# A nanobody against a helical patch of adenylate kinase

The surface this nanobody covered on adenylate kinase consisted mainly of two helical stretches and a short loop, with charged side chains surrounding a modest nonpolar patch. Structures and changes in binding were all computed, and none was measured.

Target sequence: MNIVMLGSPGAGKGTYAKILSEKYSIPHISTGDLFRDIVKEDTELGRKVKEILDSGGLQSDDITLEILRKRLEKDDCKKGFILDGYPRNLSQAESLSTVSDIDLVLYFVASESVVLDRLGGRLTCPRCSAIFHMKNIPPKVEGKCDHCGADLYQRPDQMPEAIKKRLALYKEVTAPLIDYYKEKGKIKEISSDPPIKELKKIIGPCTEIIDSKLKEETN

Starting nanobody: QVQLQESGGGLVQAGGSLRLSCAASGGTISTYPMGWFRQAPGKEREFVAASFGRTGITYYADSVRGRFTISRDNAKNTVYLEMNSLKPEDTAVYYCAAASRNVGYRSLEKRAAFWGQGTQVTVSS

In silico complex, binder last:
């Protein structure tokens, strides 16, 4: 079962990927982890990626696809995988289709109000980098870090207007990718509005879809 | 229905070169995923190379990378495998395959809709 996970900023898909990876015994593959892992290898590709990272450059689509291809050929991907952070656009989706068939795309959608609450309520300690949330993980003393007592702050990129701009851009850039997978009949939309306390309301629909798909594959 | 016919096999000395052709009839293959596979006596059939007509992307088995080149001539409805620096271990029957739908190269052998009959390549030492 080859799964792609898509989701807007603040949708929380990384948490869901971890749980589904453990339940189905298939690897969760993220582009960030993939680059970090490949640079640890003493290989030509690992050295090439390290050189680009050390120079502050961006990895090309060709390098990204080659690294992904090598990762997907490993034995732990024989029963499938969960892919996160790739593809991010139509060109990458078409390239991915030349490596592996995708059985399912889980598209996690959170309403604007939920994203604003999740990202806009975040508080960061400038001294120790601890993360709090005004509502979900509040500091013991209002406005103060629990660990070092420094004044907490809210990042400018997490203000409501900045978040709204990121959401609008995400929708604009991602629309062709969503249409691509819709035309192939692969996409299933999942609401990620339920809070972390009610995680089963998100995971349950995912497992129902995956289990149904697995039954079809075994005939 | 598409039919595939390989040609260009033969006997060649180690270090030599051959070009295999896979000519298609009964339909156009210009947008099809196309692959070359080979089977030595007593061994499982193995992947050699793939070409994706829509994207121009190609893939090669590690054992042939840098020595073999897959290419297309859409005007002739033909796919080629140019084989250079041939080794005795390249001795096999070479098969051309096509998928009639979009499949990744990892699944191309299992999901190919059309196969040629094969052409023998023998590399002597």
């Amino acid at each position: 079962m080859n799964i792609v996970m898509l989701g807007s900023p603040g949708a929380g898909k990384g948490t869901y990927a971890k749980i589904l990876s453990e339940k189905y015994s298939i690897p969760h593959i993220s582009t960030g982890d993939l680059f970090r892992d490949i640079v640890k290898e003493d290989t030509e590709l690992g050295r090439k990626v390290k050189e680009i990272l050390d120079s502050g450059g961006l990895q090309s689509d060709d390098i990204t696809l080659e690294i992904l291809r090598k990762r997907l050929e490993k034995d732990d991907c024989k029963k499938g995988f969960i892919l996160d952070g790739y593809p991010r656009n139509l060109s990458q989706a078409e390239s991915l289709s030349t490596v592996s068939d995708i059985d399912l795309v889980l598209y996690f959608v959170a309403s604007e109000s939920v994203v604003l609450d999740r990202l806009g309520g975040r508080l960061t300690c400038p001294r120790c980098s601890a993360i709090f949330h005004m509502k979900n993980i509040p500091p013991k003393v209002e406005g103060k870090c629990d660990h070092c007592g420094a004044d907490l702050y809210q990042r400018p990129d997490q203000m409501p207007e900045a978040i709204k701009k990121r959401l609008a851009l995400y929708k604009e850039v991602t629309a062709p990718l969503i249409d691509y997978y819709k035309e192939k009949g692969k996409i299933k939309e999942i609401s990620s509005d339920p809070p972390i306390k009610e995680l089963k309301k998100i995971i349950g629909p995912c497992t129902e879809i995956i289990d149904s798909k697995l039954k079809e594959e075994t005939n | 229905q598409v039919q595939l016919q390989e040609s260009g096999g033969g006997l060649v000395q180690a270090g030599g070169s051959l070009r295999l052709s896979c000519a298609a009839s009964g339909g156009t293959i210009s947008t099809y995923p196309m692959g070359w596979f080979r089977q030595a006596p007593g061994k499982e059939r193995e992947f050699v190379a793939a070409s994706f007509g829509r994207t121009g992307i190609t893939y090669y088995a590690d054992s042939v990378r840098g020595r073999f080149t897959i290419s297309r001539d859409n005007a002739k409805n033909t796919v080629y495998l140019e084989m250079n620096s041939l080794k005795p271990e390249d001795t096999a029957v070479y098969y051309c395959a096509a998928a009639s739908r979009n499949v990744g190269y990892r699944s191309l052998e299992k999901r190919a809709a059309f196969w040629g009959q094969g052409t023998q390549v023998t590399v002597s030492s």

Numbering runs sequentially along each chain and follows no antibody scheme. On the target, one helix presented Leu65, Arg69 and Glu73, while the other carried Glu94 through Val99 and led into the loop at Ser100 and Asp101.

From the binder's CDR2 region, Phe52 and Tyr59 rested on target Thr98, and Ile57 on Ser95. Its CDR3 made backbone hydrogen bonds along target Ser97 to Val99, with Tyr105 reaching Arg69 and Glu73, and Arg111 pairing with Asp101. At each step, a script applied edits to the best design so far, the current lead.

## CDR3 along the end of the helix

Step 1, G104P/R106Q/S107K, was predicted to be a large improvement. Binder Gly104 had made a backbone hydrogen bond with target Ser97. Proline cannot donate such a bond, but its ring lay against Val99, Ser100 and Asp101. Gln106 exchanged the arginine's contacts with target Leu72, Val99 and Ser100 for a hydrogen bond to Glu73. Lys107 formed a salt bridge with Asp101 where serine had made no lasting contact, and binder Thr55 settled against Glu94. A stiffer loop and better charge pairing plausibly helped, though no edit could be credited alone. All three were carried forward.

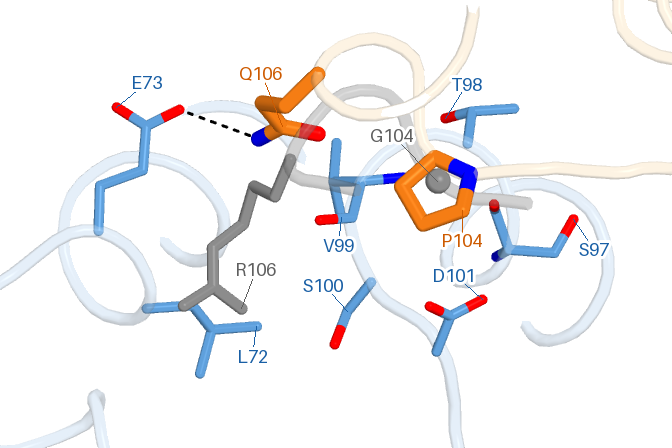
R106Q and G104P near target Leu72, Glu73 and Ser97 to Asp101, with old side chains gray, new ones orange and target residues blue. Throughout, dashed lines are the polar contacts of just the one model drawn; the discussion ignores those that don't recur across predictions.

In step 2, F52L/Y105W/K107L was predicted to leave a far poorer binder than the current lead. The variant could not be placed reliably, so only the old contacts offered clues. Leucine removed the Phe52 ring from target Thr98 and the Lys107 charge from Asp101. Tryptophan was bulkier than Tyr105 and lacked its hydroxyl, probably a poor match for Arg69 and Glu73.

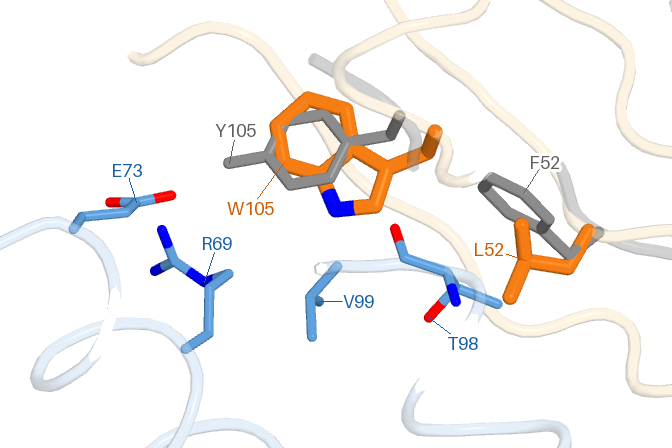
Y105W and F52L, laid onto the earlier pose, near target Arg69, Glu73, Thr98 and Val99.

The prediction for step 3, F52Y/P104G/K107R, was a large loss. Tyr52 still rested on target Thr98, and Arg107 kept the salt bridge to Asp101. Gly104 made backbone hydrogen bonds with Ser97 and Asp101, but the proline's packing disappeared, and binder Tyr59 and Tyr105 both lost contact with Val99. The added hydrogen bonds may not have repaid the cost of a more flexible loop.

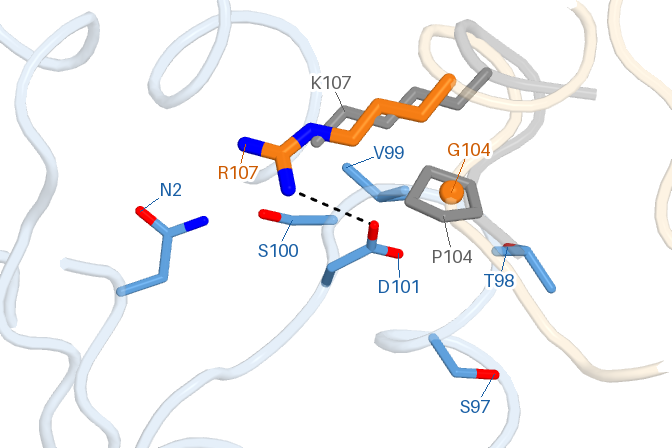
P104G and K107R near target Ser97 to Asp101.

Next to the current lead, the V103I/K107Y variant of step 4 was expected to bind far worse. Binder Val103 had only grazed target Ser97 and Thr98, and isoleucine merely brushed Ser97. Neutral Tyr107 hardly reached Asp101, where lysine had formed a salt bridge. That lost charge pair was the likelier cause, although the edits were not separated.

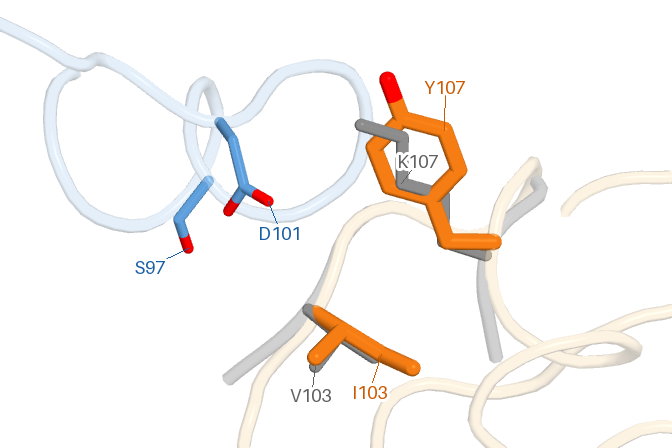
V103I and K107Y near target Ser97 and Asp101.

Step 5, F52Y/P104G/Q106L, was a probable impairment in the model, clear but not large. Tyr52 stayed on target Thr98 and added a hydrogen bond to its backbone, while Gly104 again traded packing for backbone bonds. Leu106 gave up the hydrogen bond to Glu73, lying instead against Leu72, Glu73 and Val99 and bonding to the Val99 backbone. Binder Lys107 lost its bridge to Asp101. The new leucine contacts may have softened the loss relative to step 3, but those variants also differed at position 107.

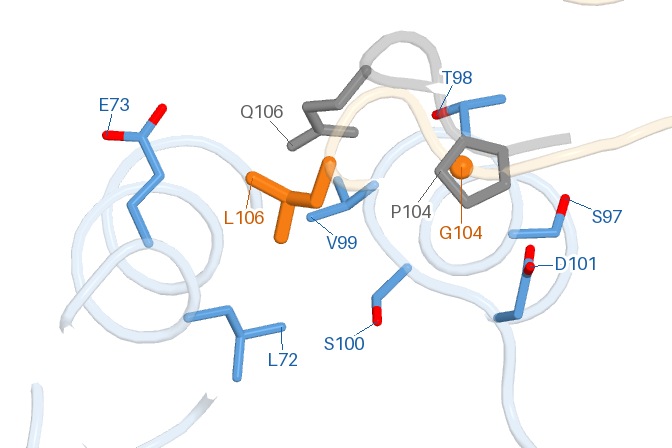
P104G and Q106L near target Leu72, Glu73 and Ser97 to Asp101.

## The face around Arg69 and Thr98

In step 6, I57R/Y59M/Y105F was predicted to give a much poorer binder. No dependable pose emerged. Ile57 had lain against target Leu65 and Ser95, and arginine would bring a positive charge to that spot, not far from Arg69. Methionine could not reproduce the side-chain hydrogen bonding of Tyr59, which had engaged Thr98, and Phe105 lacked the hydroxyl suited to Arg69 and Glu73.

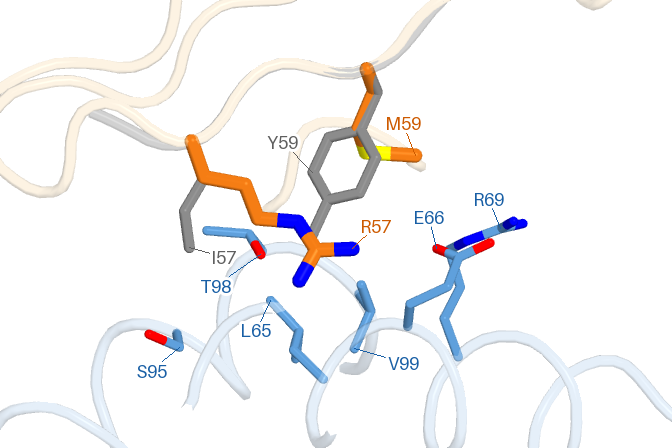
I57R and Y59M, laid onto the earlier pose, near target Leu65, Arg69, Ser95, Thr98 and Val99.

For step 7, P104S/Y105R, the computed verdict was a large loss. The binding geometry was uncertain. Serine removed the proline ring from target Val99 to Asp101. Arg105 might in principle have paired with Glu73, but it would also have faced Arg69, whereas neutral tyrosine had hydrogen-bonded to both.

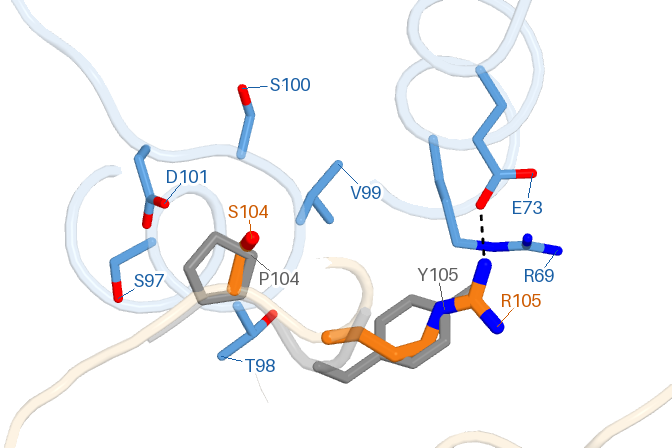
P104S and Y105R near target Arg69, Glu73 and Ser97 to Asp101.

The P104G/Q106G/K107R variant of step 8 was modelled as binding far worse than the current lead. It found no well-defined position on the target. Arginine preserved the charge that had faced Asp101, but the glycines removed the proline's packing and the glutamine's bond to Glu73. So close together, they probably left CDR3 too mobile.

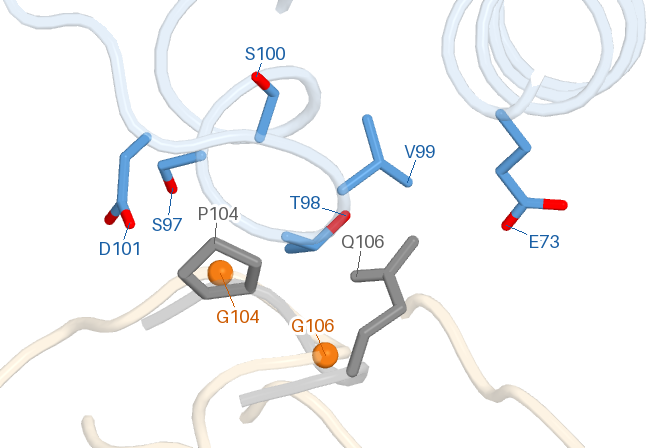
P104G and Q106G, laid onto the earlier pose, near target Glu73 and Ser97 to Asp101.

Step 9, F52L/R111K, came out as a severe predicted impairment. These conservative-looking edits left no trustworthy pose. Leucine lacked the flat face Phe52 had offered target Thr98, and lysine had less reach and fewer hydrogen-bond donors than Arg111 had offered Asp101. F52L had also appeared in step 2, but never alone, so either edit could have been responsible.

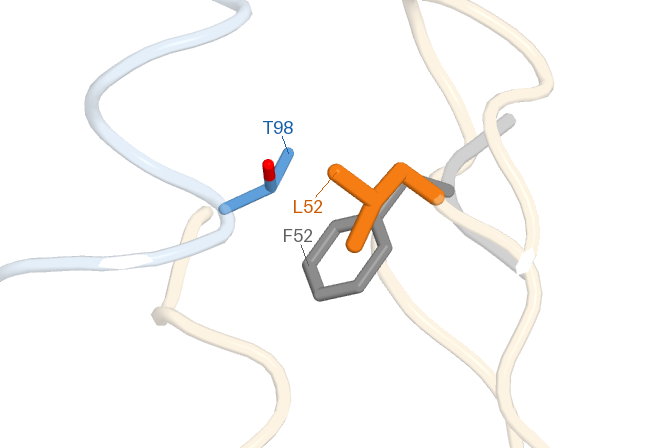
F52L, laid onto the earlier pose, near target Thr98.

## The acidic edges at Glu94 and Glu73

In step 10, R54I/Y105H was predicted to leave a far weaker binder. Its placement was unresolved. Binder Arg54 had formed a salt bridge with target Glu94, which isoleucine could not supply. Histidine kept a polar ring at 105, but was perhaps too short to span Arg69 and Glu73 as tyrosine had.

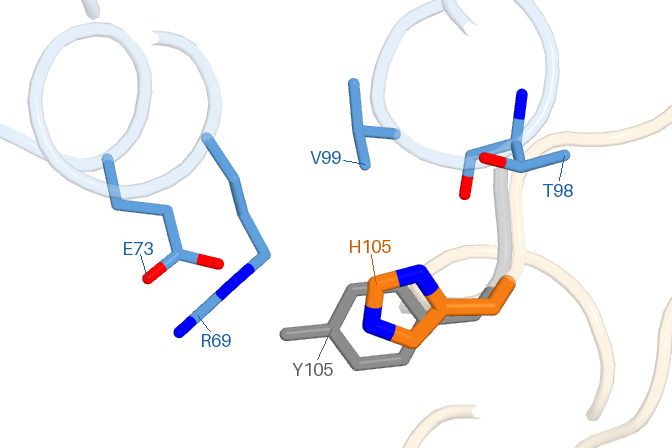
Y105H, laid onto the earlier pose, near target Arg69, Glu73, Thr98 and Val99.

The prediction for step 11, N102P/Q106R, was a clear gain. Asn102 had only skimmed target Ser97 and Tyr180, and proline just grazed Lys184, so any benefit there probably came from loop shape. Arg106 replaced the glutamine's hydrogen bond to Glu73 with a salt bridge and packing, despite lying near the like charge of Arg69. Binder Tyr59 and Tyr105 lost their Val99 contacts, while framework Arg65 no longer sat close to target Arg69.

This restored the starting residue at 106 with a different partner, suggesting that its role depended on the surrounding loop. It also showed that losing those Val99 contacts, as in step 3, could be tolerated. Both edits were carried forward.

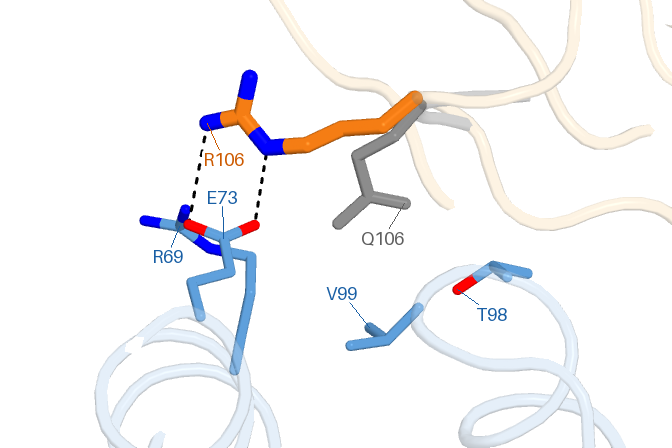
Q106R near target Arg69, Glu73, Thr98 and Val99.

Against this new lead, the R54I/T55V/P104G variant of step 12 was expected to bind far worse. No reliable complex was obtained. Arg54 had paired with target Glu94 and Thr55 had rested against it, so the edits offered that carboxylate only hydrocarbon. Glycine also removed the proline's fit against Val99 to Asp101.

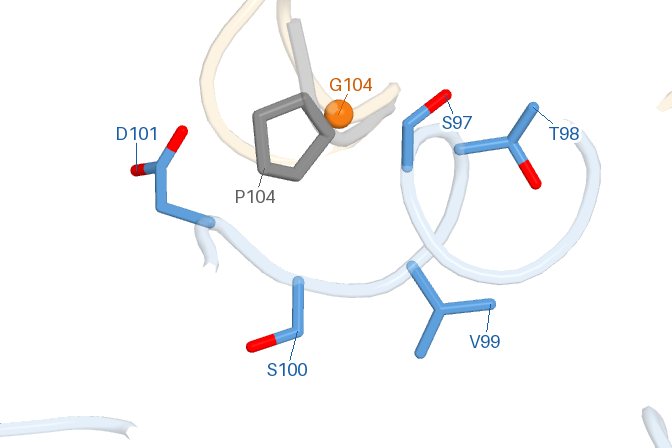
P104G, laid onto the earlier pose, near target Ser97 to Asp101.

## Where CDR2 and CDR3 met the target together

Step 13, F52R/P104Y/Y105F, was a probable major impairment in the model. The pose was again uncertain. Arginine replaced the ring on target Thr98 with a flexible charged chain, and Tyr104 put a much larger group where proline had fitted against Val99 to Asp101. As in step 6, Phe105 lacked a hydroxyl for Arg69 and Glu73.

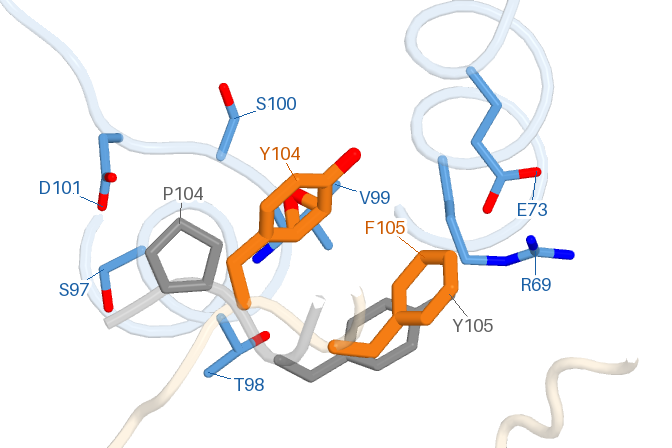
P104Y and Y105F near target Arg69, Glu73 and Ser97 to Asp101.

In step 14, T55Y/P104G/R106L was predicted to make a much poorer binder. It could not be positioned with confidence. Tyrosine may have been too large for the place Thr55 held beside target Glu94, glycine again removed the proline ring, and leucine could not keep the salt bridge to Glu73.

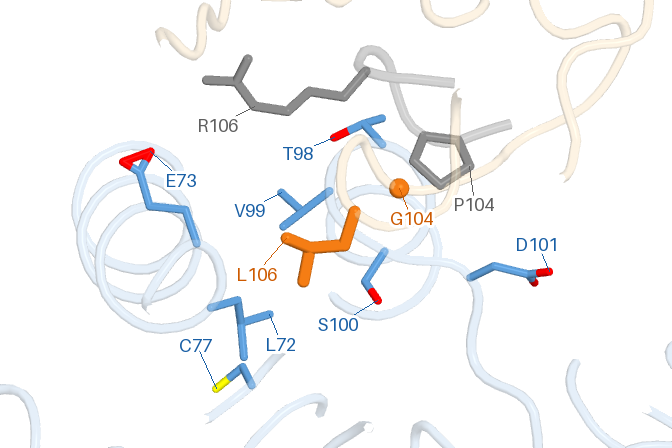
P104G and R106L near target Leu72, Glu73 and Thr98 to Asp101.

The computed verdict on step 15, I57L/Y59H/Y105D, was a large loss. No convincing pose was found. Leucine altered the shape that had met target Ser95, and histidine shortened the side chain that had reached Arg69 and Thr98. Asp105 might have attracted Arg69, but it gave up the tyrosine ring and risked repelling Glu73.

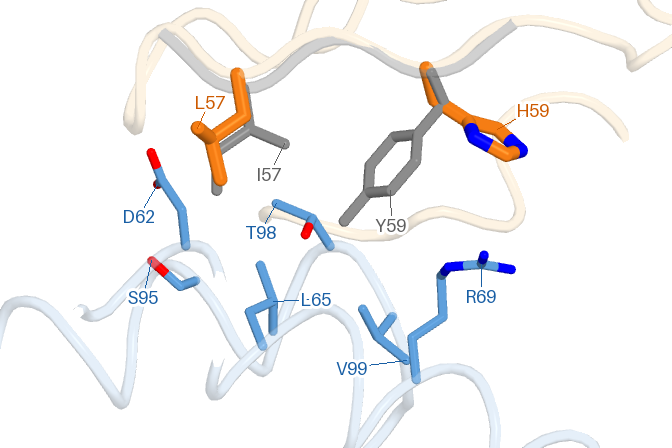
Y59H and I57L, laid onto the earlier pose, near target Leu65, Arg69, Ser95 and Thr98.

## The whole interface

The best design was that of step 11, which differed from the start by N102P/G104P/S107K. It had a confidently modelled interface and was predicted to bind far better than the starting nanobody.

Final nanobody: QVQLQESGGGLVQAGGSLRLSCAASGGTISTYPMGWFRQAPGKEREFVAASFGRTGITYYADSVRGRFTISRDNAKNTVYLEMNSLKPEDTAVYYCAAASRPVPYRKLEKRAAFWGQGTQVTVSS

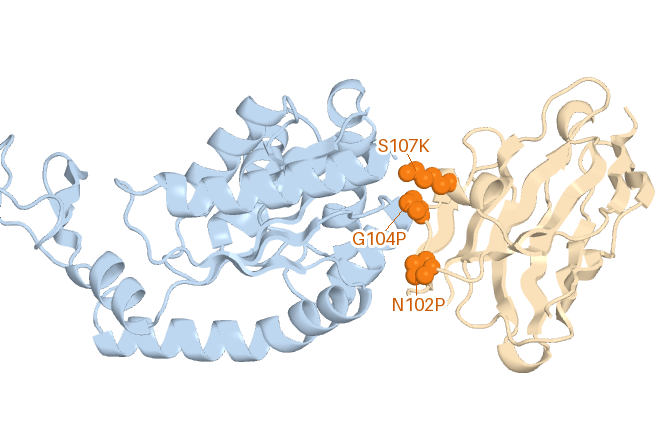
The whole final complex, with the target pale blue, the binder pale orange and side chains that differ from the start as orange spheres.

The predictions favored an aromatic centre, with binder Phe52 and Tyr59 on target Thr98, Ile57 beside them on Ser95, and Tyr105 hydrogen-bonding to both Arg69 and Glu73. Around it they favored a positive partner for each acid: Arg54 for Glu94, with small Thr55 alongside, Arg106 for Glu73, and Lys107 and Arg111 for Asp101. In CDR3 they favored proline at 104, against Val99 to Asp101, and possibly at 102.

Because edits always came in groups, these preferences remained inferences. On that evidence, the predictions argued against replacing Tyr105 or Phe52, returning position 104 to glycine, and putting hydrophobic side chains where the target's acids had charged partners.